Engineer: The target is a PqqA binding protein from Gammaproteobacteria, possibly just one domain of it: MIENHHIINIAPLHRFQWEEAQQCFVILYPEGMVQLNPTAGEILRRCDGQRCVTDIVRDLQNTFPEGGNAIAADVSDFLEAAQEHGWISIK

The starting binder is a nanobody of 123 residues: QVKLEESGGGSVQAGGSLRLSCAASGHDLKYYAMGWFRQVPGKEREGVARIRLRSGSTWYADSVRDRFTISQDNAKNTVYLQMNSLKLEDTAIYYCTLWRSVPLVRGEGDIVWGQGTQVTVSS

Co-folded model of the target and the binder:
Amino acid sequence: MIENHHIINIAPLHRFQWEEAQQCFVILYPEGMVQLNPTAGEILRRCDGQRCVTDIVRDLQNTFPEGGNAIAADVSDFLEAAQEHGWISIK
Amino acid sequence: QVKLEESGGGSVQAGGSLRLSCAASGHDLKYYAMGWFRQVPGKEREGVARIRLRSGSTWYADSVRDRFTISQDNAKNTVYLQMNSLKLEDTAIYYCTLWRSVPLVRGEGDIVWGQGTQVTVSS
């Protein structure tokens, strides 16, 4: 279970990047590519192996003030799903 | 395809209570949210309340805070909106909605809408 103090990184053998041709963020891995929803991309771009969950939420709240308190719950749901898919790891 | 089955609307005097229900057909709705929007004729739809099915985390519009409560029955993929202390301004068509609370891949995020349920509050 992912907790607020956990530092989040992109998982080994995965690469997060912007794809100009697709106009979206993607996760690249040996067998393929996932085209990400914009919200997923914004969360993942902050999963840099240096920010903990609290920092990710704070940065998103500063960038998207309209999201308010909902951002913390959205990030929690997303990170659990991303971990199930193997996209992220806890440092 | 997920379908929504709505019930519980009707007419009530101001100060009264109603309870709306919405059951979602399907499986593996863990990362979905459900909730209600409402629409007064001639106005745009507005969000009323929502709940994340995994965490139980809720949100309420300011106009209904402390009067409405959204809850879920985890075993039945069903959510309930308890509407207390109803006011004339709560008169509207209430639409159950379902959507993925955090879309993962491009193309996720379509909202499934119920048919709508009339709630009428009279003085």

Where does it sit?

Analyst: The site combines a helical surface, carrying the target's acidic Asp74, Asp77, Glu80 and Glu84 around nonpolar Phe78 and Ala81, with a strand from Val34 to Leu36 and loop residues Asn37 and Trp87. Numbering is sequential along each chain, with no antibody scheme. All structures and outcomes here come from computation, not measurement.

Engineer: The first trial is P103T, in the binder's CDR3, where Pro103 rests against target Asn37.

Analyst: It ranks far lower than the start, and no reliable pose emerges. Proline restricts the backbone, so it may hold the loop in a shape that suits the site.

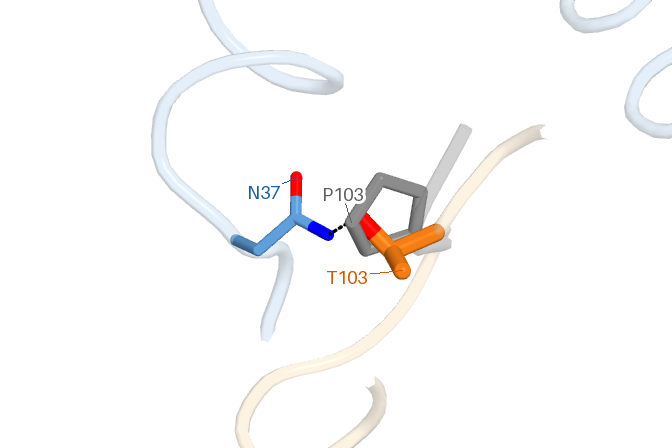
P103T beside target Asn37, with the old side chain gray, the new one orange and the target blue. The close-ups each come from a single predicted structure, whose polar contacts are dashed; a bond that most other predictions lack is treated as absent in the text.

Engineer: What about Y31F with R106V? Binder Tyr31, in CDR1, touches target Ala81 and hydrogen-bonds to Glu84. In CDR3, Arg106 lies against target Cys24 and hydrogen-bonds to Gln22 and Gln35.

Analyst: The pair ranks about level with the start and is not kept. Phe31 contacts target Asp77, Glu80, Ala81 and Glu84. Val106 retains the backbone bond to target Gln35 but loses arginine's side-chain bonds. A gain and a loss may be cancelling.

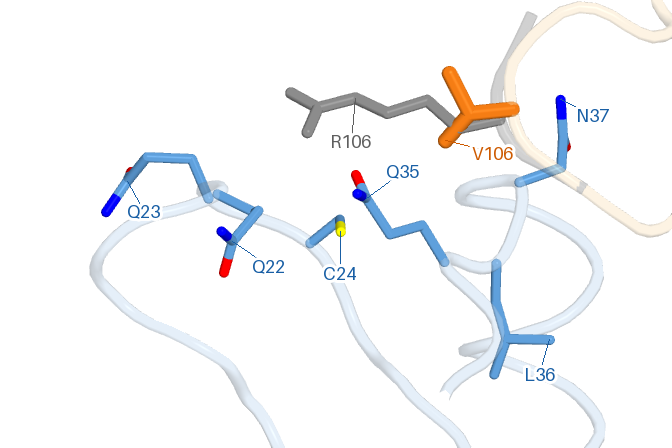
R106V near target Gln22, Cys24 and Gln35.

Engineer: And R106L alone, replacing that same arginine at target Gln22 and Gln35?

Analyst: The predicted effect is negative. The binder's placement is uncertain, but leucine's side chain cannot form hydrogen bonds, which may be the cost.

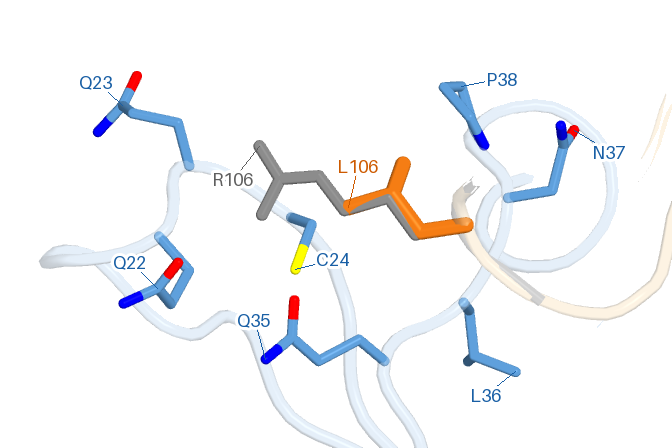
R106L with target Gln22, Cys24, Gln35 and Leu36.

Engineer: Next come V102K and L104F in CDR3. Val102 sits against target Thr39, Asp74 and Phe78. Binder Leu104 meets target Phe78, Ala81 and Trp87, and bonds backbone to backbone with Asn37.

Analyst: Together they score far below the start, with no dependable pose. Burying lysine's charge or fitting in a bulky ring could each be responsible.

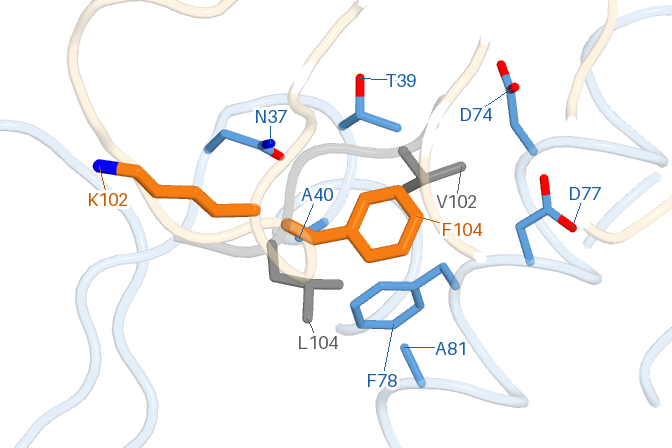
V102K and L104F among target Asn37, Thr39, Asp74 and Phe78.

Engineer: How do S57K and V105L fare? Ser57, in CDR2, only grazes target Ala73, and Val105, in CDR3, brushes target Val34 through Asn37.

Analyst: They are expected to hurt. The pose is unresolved, and such faint original contacts do not explain the drop.

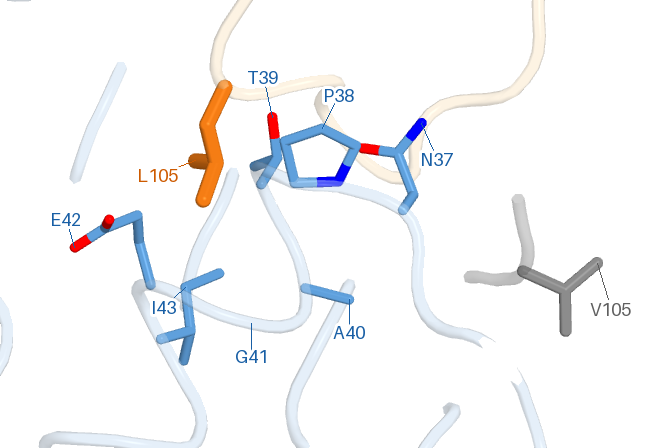
V105L laid onto the earlier design's pose, near target Asn37, Pro38 and Thr39.

Engineer: Consider R54Y with L104M. Arg54, in CDR2, hydrogen-bonds to target Ser76, forms a salt bridge with Asp77 and touches Glu80. Binder Leu104 lies by target Phe78 and Trp87.

Analyst: This is a poorer predicted binder, without a trustworthy pose. Losing a positive charge beside the acidic helix is a plausible cause, though methionine may contribute.

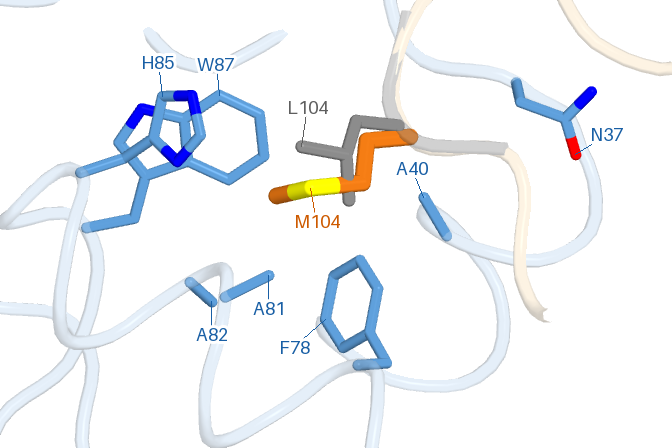
L104M near target Phe78, Ala81, His85 and Trp87.

Engineer: What if R54N alone replaces that partner of target Asp77?

Analyst: It ranks lower than the start. Its contacts are uncertain, but asparagine, like tyrosine, is neutral and cannot make the salt bridge, which suggests the charge matters.

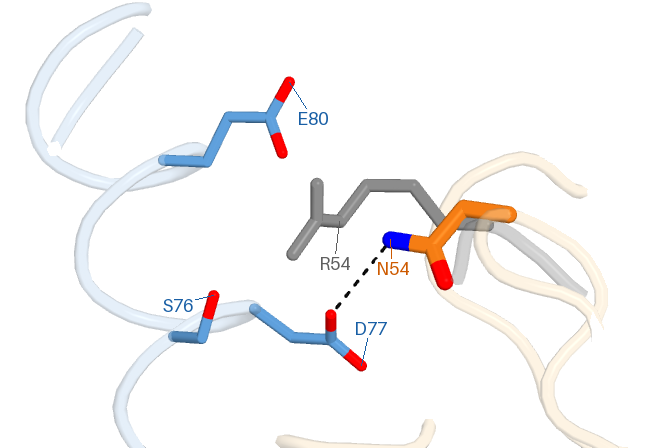
R54N beside target Ser76, Asp77 and Glu80.

Engineer: Now K30Y with L104I. Lys30, in CDR1, forms a salt bridge with target Glu84, and binder Leu104 touches target Phe78, Ala81 and Trp87.

Analyst: The predicted effect is strongly negative, and the binder has no clear placement. Tyrosine gives up the charge pair, while isoleucine branches near the backbone and might crowd the loop. Their shares cannot be separated.

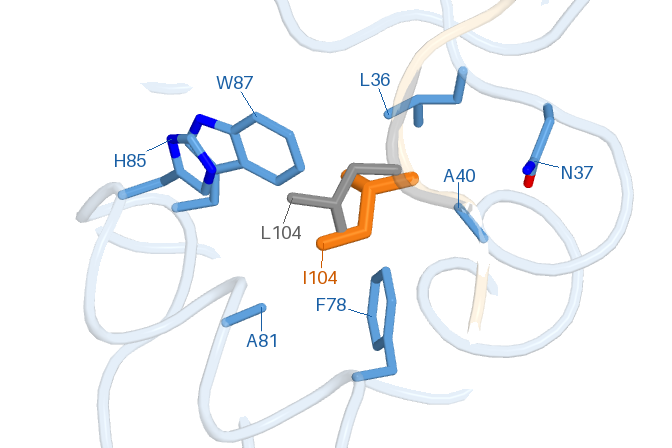
L104I among target Asn37, Phe78, Ala81 and Trp87.

Engineer: R54Y with R106H replaces the arginines that reach target Asp77 and Gln35, respectively. What happens?

Analyst: The design scores far below the start. No pose is convincing, but both replacements are mostly uncharged rings that probably cannot reproduce arginine's long polar reach.

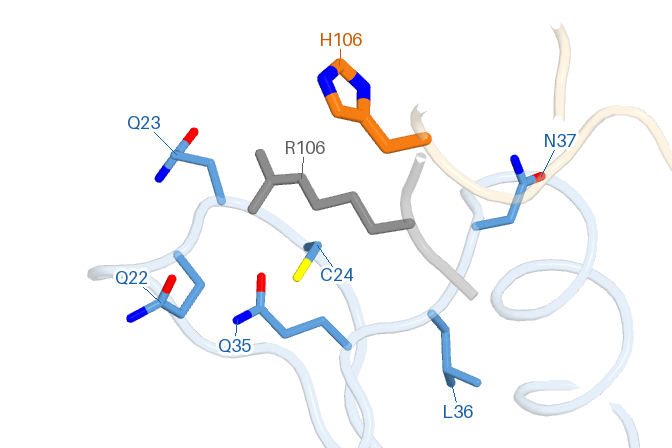
R106H laid onto the earlier design's pose, by target Gln22, Cys24 and Gln35.

Engineer: And L104I with R106L, where the old residues meet target Phe78 and Gln35, respectively?

Analyst: It is a far poorer predicted binder, with unsettled geometry. The drop exceeds that for R106L alone, suggesting that isoleucine at 104 adds its own penalty, perhaps through its shape.

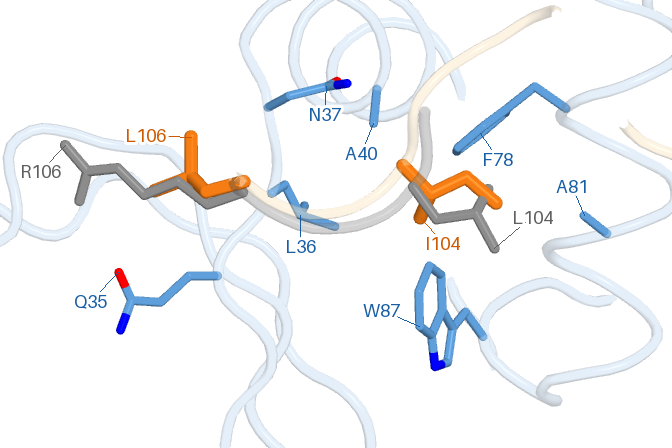
L104I and R106L with target Gln35, Asn37, Phe78 and Trp87.

Engineer: V102R changes only the valine lying against target Thr39, Asp74 and Phe78. How does that compare?

Analyst: It is expected to hurt greatly, and its contacts cannot be assigned. Together with the lysine trial, it suggests that this spot suits a compact nonpolar side chain despite the acids nearby.

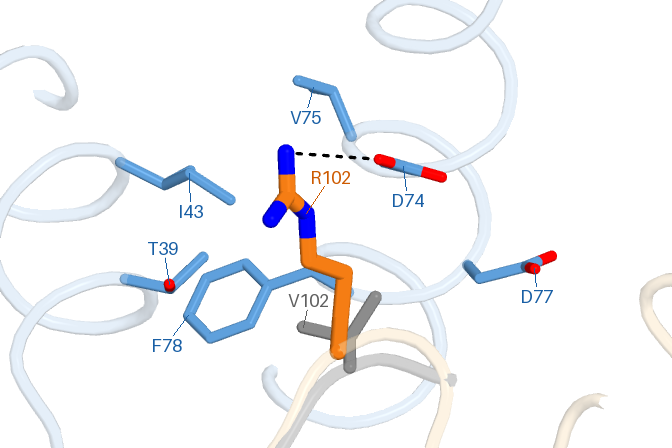
V102R among target Thr39, Ile43, Asp74 and Phe78.

Engineer: Take Y31F by itself. The tyrosine touches target Ala81 and Glu84, hydrogen-bonding to the latter.

Analyst: It scores above the start and becomes the best design so far. Phe31 loses the hydrogen bond but lies along target Asp77, Glu80, Ala81 and Glu84. Even acidic side chains offer carbon atoms for a ring to rest on, and the broader packing probably outweighs the lost bond.

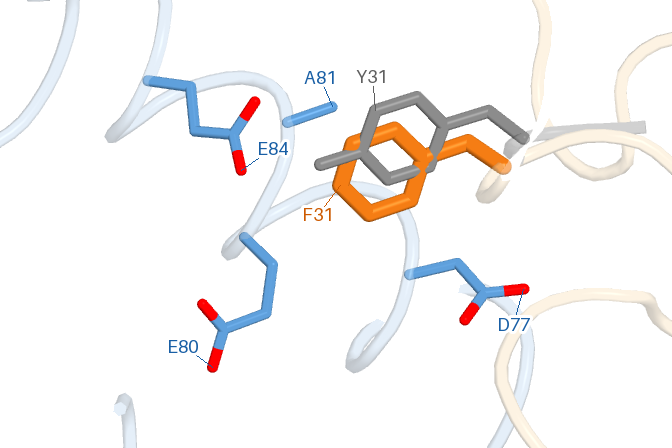
Y31F against target Asp77, Glu80, Ala81 and Glu84.

Engineer: With Phe31 carried forward, the next changes are P103H and V105Q. Pro103 contacts target Asn37, while binder Val105 skims the target's strand and Trp87.

Analyst: They rank far lower than the best design so far and yield no reliable pose. Loss of the proline may again unsettle the loop, although the polar glutamine could share the blame.

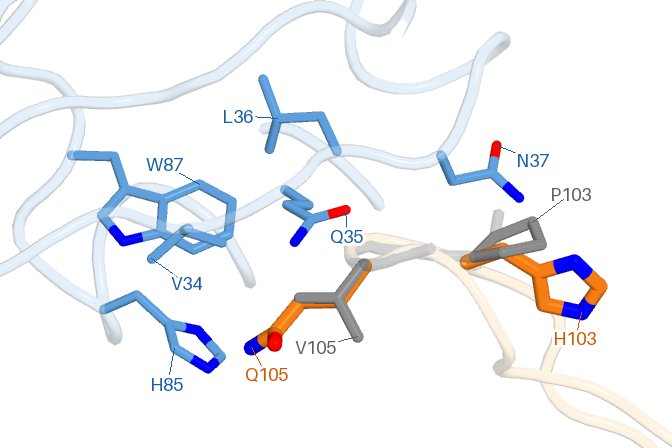
P103H and V105Q near target Val34, Asn37 and Trp87.

Engineer: What of L104E with V105F? Leu104 touches target Phe78, Ala81 and Trp87, and binder Val105 has only those glancing contacts.

Analyst: The predicted effect is positive, and both are kept. Glu104 retains the backbone bond to target Asn37 and the contact with Phe78, and adds a hydrogen bond to His85. Binder Phe105 settles against target Val34 and Trp87. The ring may take over nonpolar packing while glutamate finds a polar partner, but neither change can be credited alone.

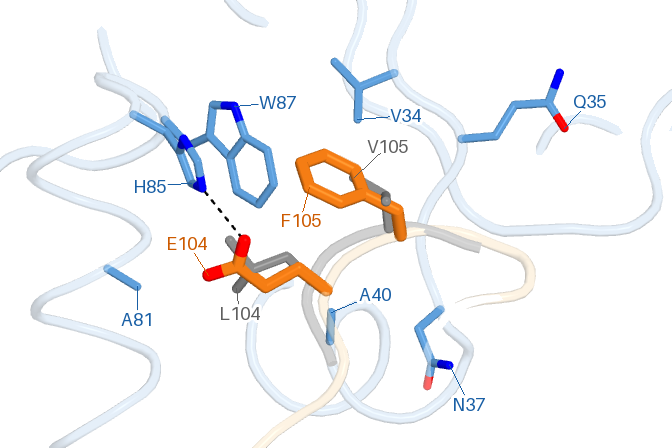
L104E and V105F with target Val34, Asn37, His85 and Trp87.

Engineer: On that design, how about F31R and E108L? Phe31 lies along the target's acidic helix, and Glu108, in CDR3, hydrogen-bonds through its backbone to target Asn37.

Analyst: The pair scores far below the best design so far, and its placement is doubtful. Arginine's charge may not make up for the ring's packing, or leucine may disturb CDR3.

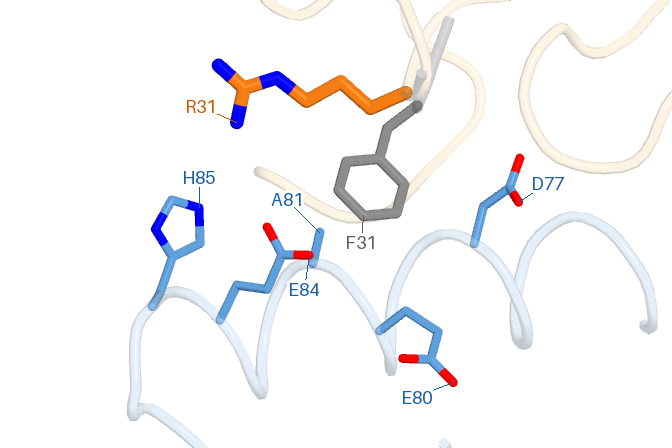
F31R laid onto the earlier design's pose, facing target Asp77, Glu80, Ala81 and Glu84.

Engineer: Next are A33I in CDR1 and I111P in CDR3. Neither old residue has a lasting contact with the target.

Analyst: This ranks far higher and becomes the best design so far. The new residues make no consistent target contact either, though binder Arg52 regains a salt bridge to target Asp77 that the start also has. The contacts hardly explain so large a gain. Isoleucine might fill space within the binder and proline might stiffen CDR3, but their effects are not separated.

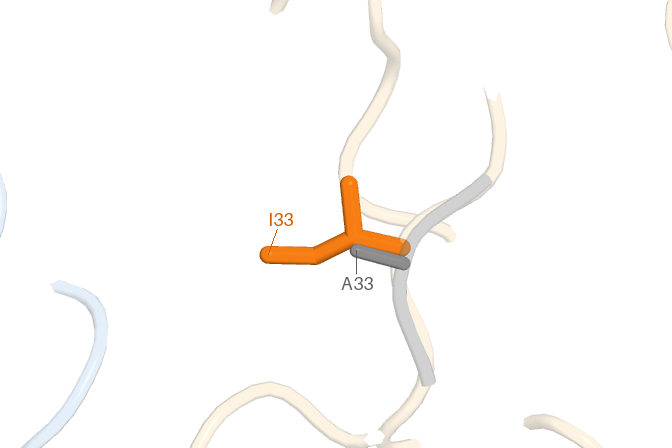
A33I, with no target residue close enough to be drawn.

Engineer: Keeping those, what do F31I and S101Y do? Phe31 covers the target helix around Ala81, and Ser101, in CDR3, touches and hydrogen-bonds to target Asp77.

Analyst: They are expected to hurt badly. With no dependable pose, the reason is tentative: tyrosine may be too large for serine's place, and isoleucine lacks the ring's flat face.

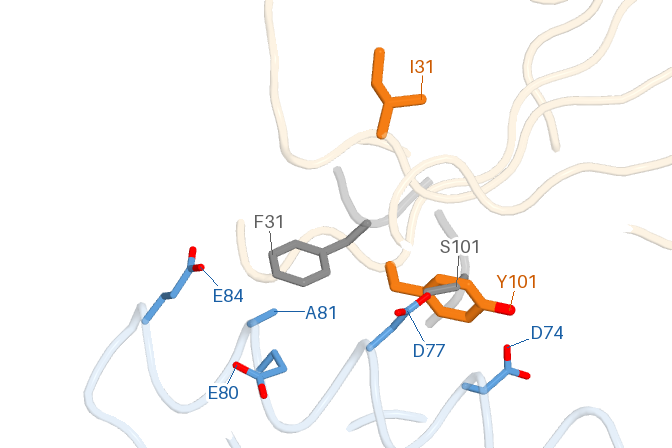
F31I and S101Y laid onto the earlier design's pose, near target Asp74, Asp77, Ala81 and Glu84.

Engineer: And R106V on its own? Arg106 now hydrogen-bonds to both the backbones and side chains of target Gln22 and Gln35.

Analyst: It scores below the best design so far. Val106 nestles against target Cys24, Gln35 and Leu36 and keeps the backbone bond to Gln35, but the other hydrogen bonds vanish. Packing apparently cannot replace them, which fits the idea that R106V offsets Y31F in their earlier pairing.

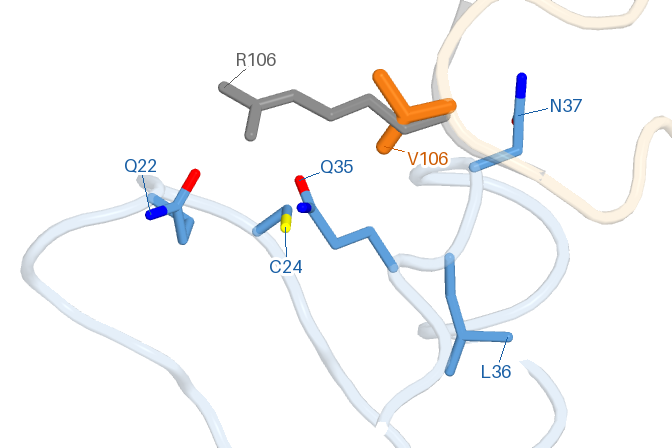
R106V beside target Gln22, Cys24, Gln35 and Leu36.

Engineer: E104R reverses the charge of the glutamate that touches target Phe78 and hydrogen-bonds to His85. What is predicted?

Analyst: It ranks lower, so glutamate stays. Arg104 still bonds to target Asn37 and His85 and leans on Phe78 and His85, but binder Glu108 loses its backbone bond to target Asn37. The longer side chain may shift the loop.

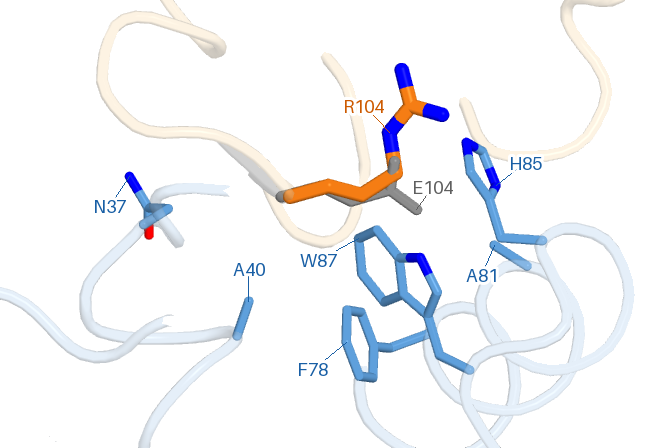
E104R among target Asn37, Phe78, His85 and Trp87.

Engineer: Which design is best overall?

Analyst: The one carrying Y31F, A33I, L104E, V105F and I111P. It is a far better predicted binder than the start, and its interface is modelled with confidence. Its sequence is: QVKLEESGGGSVQAGGSLRLSCAASGHDLKFYIMGWFRQVPGKEREGVARIRLRSGSTWYADSVRDRFTISQDNAKNTVYLQMNSLKLEDTAIYYCTLWRSVPEFRGEGDPVWGQGTQVTVSS

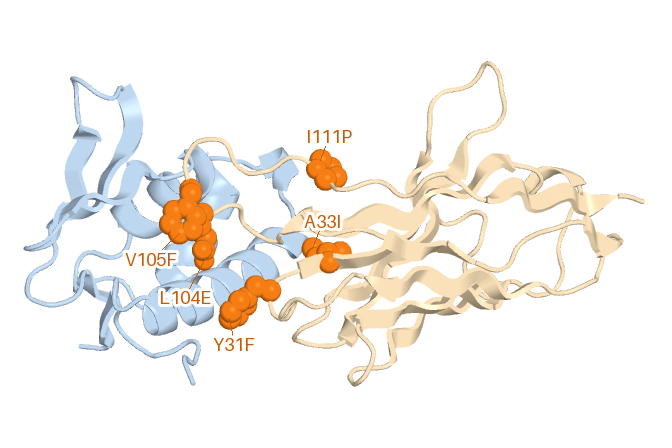
The whole final complex, with the target pale blue, the binder pale orange and the side chains that differ from the start as orange spheres.

Engineer: So what does this target want from a binder?

Analyst: Along the target's acidic helix, the predictions favor positive charges at binder positions 30, 52 and 54, a phenylalanine ring at 31 and a small hydrogen-bonding serine at 101. Support for Arg52 comes from its contacts alone.

Further along CDR3, they favor compact Val102 against target Phe78, Pro103 beside target Asn37, and Glu104 with Phe105 reaching target His85, Val34 and Trp87. The binder's backbone at 104, 106 and 108 bonds to target Asn37 and Gln35, while its Arg106 adds side-chain hydrogen bonds. Ile33 and Pro111 are favored as a pair, possibly for supporting the binder's loops.

The predictions argue against a long positive side chain at 102, arginine or isoleucine at 104, removing Pro103, and trading Arg54 or Arg106 for neutral residues. Bulk at 101 and nonaromatic residues at 31 also look unfavorable, though that evidence comes only from paired changes.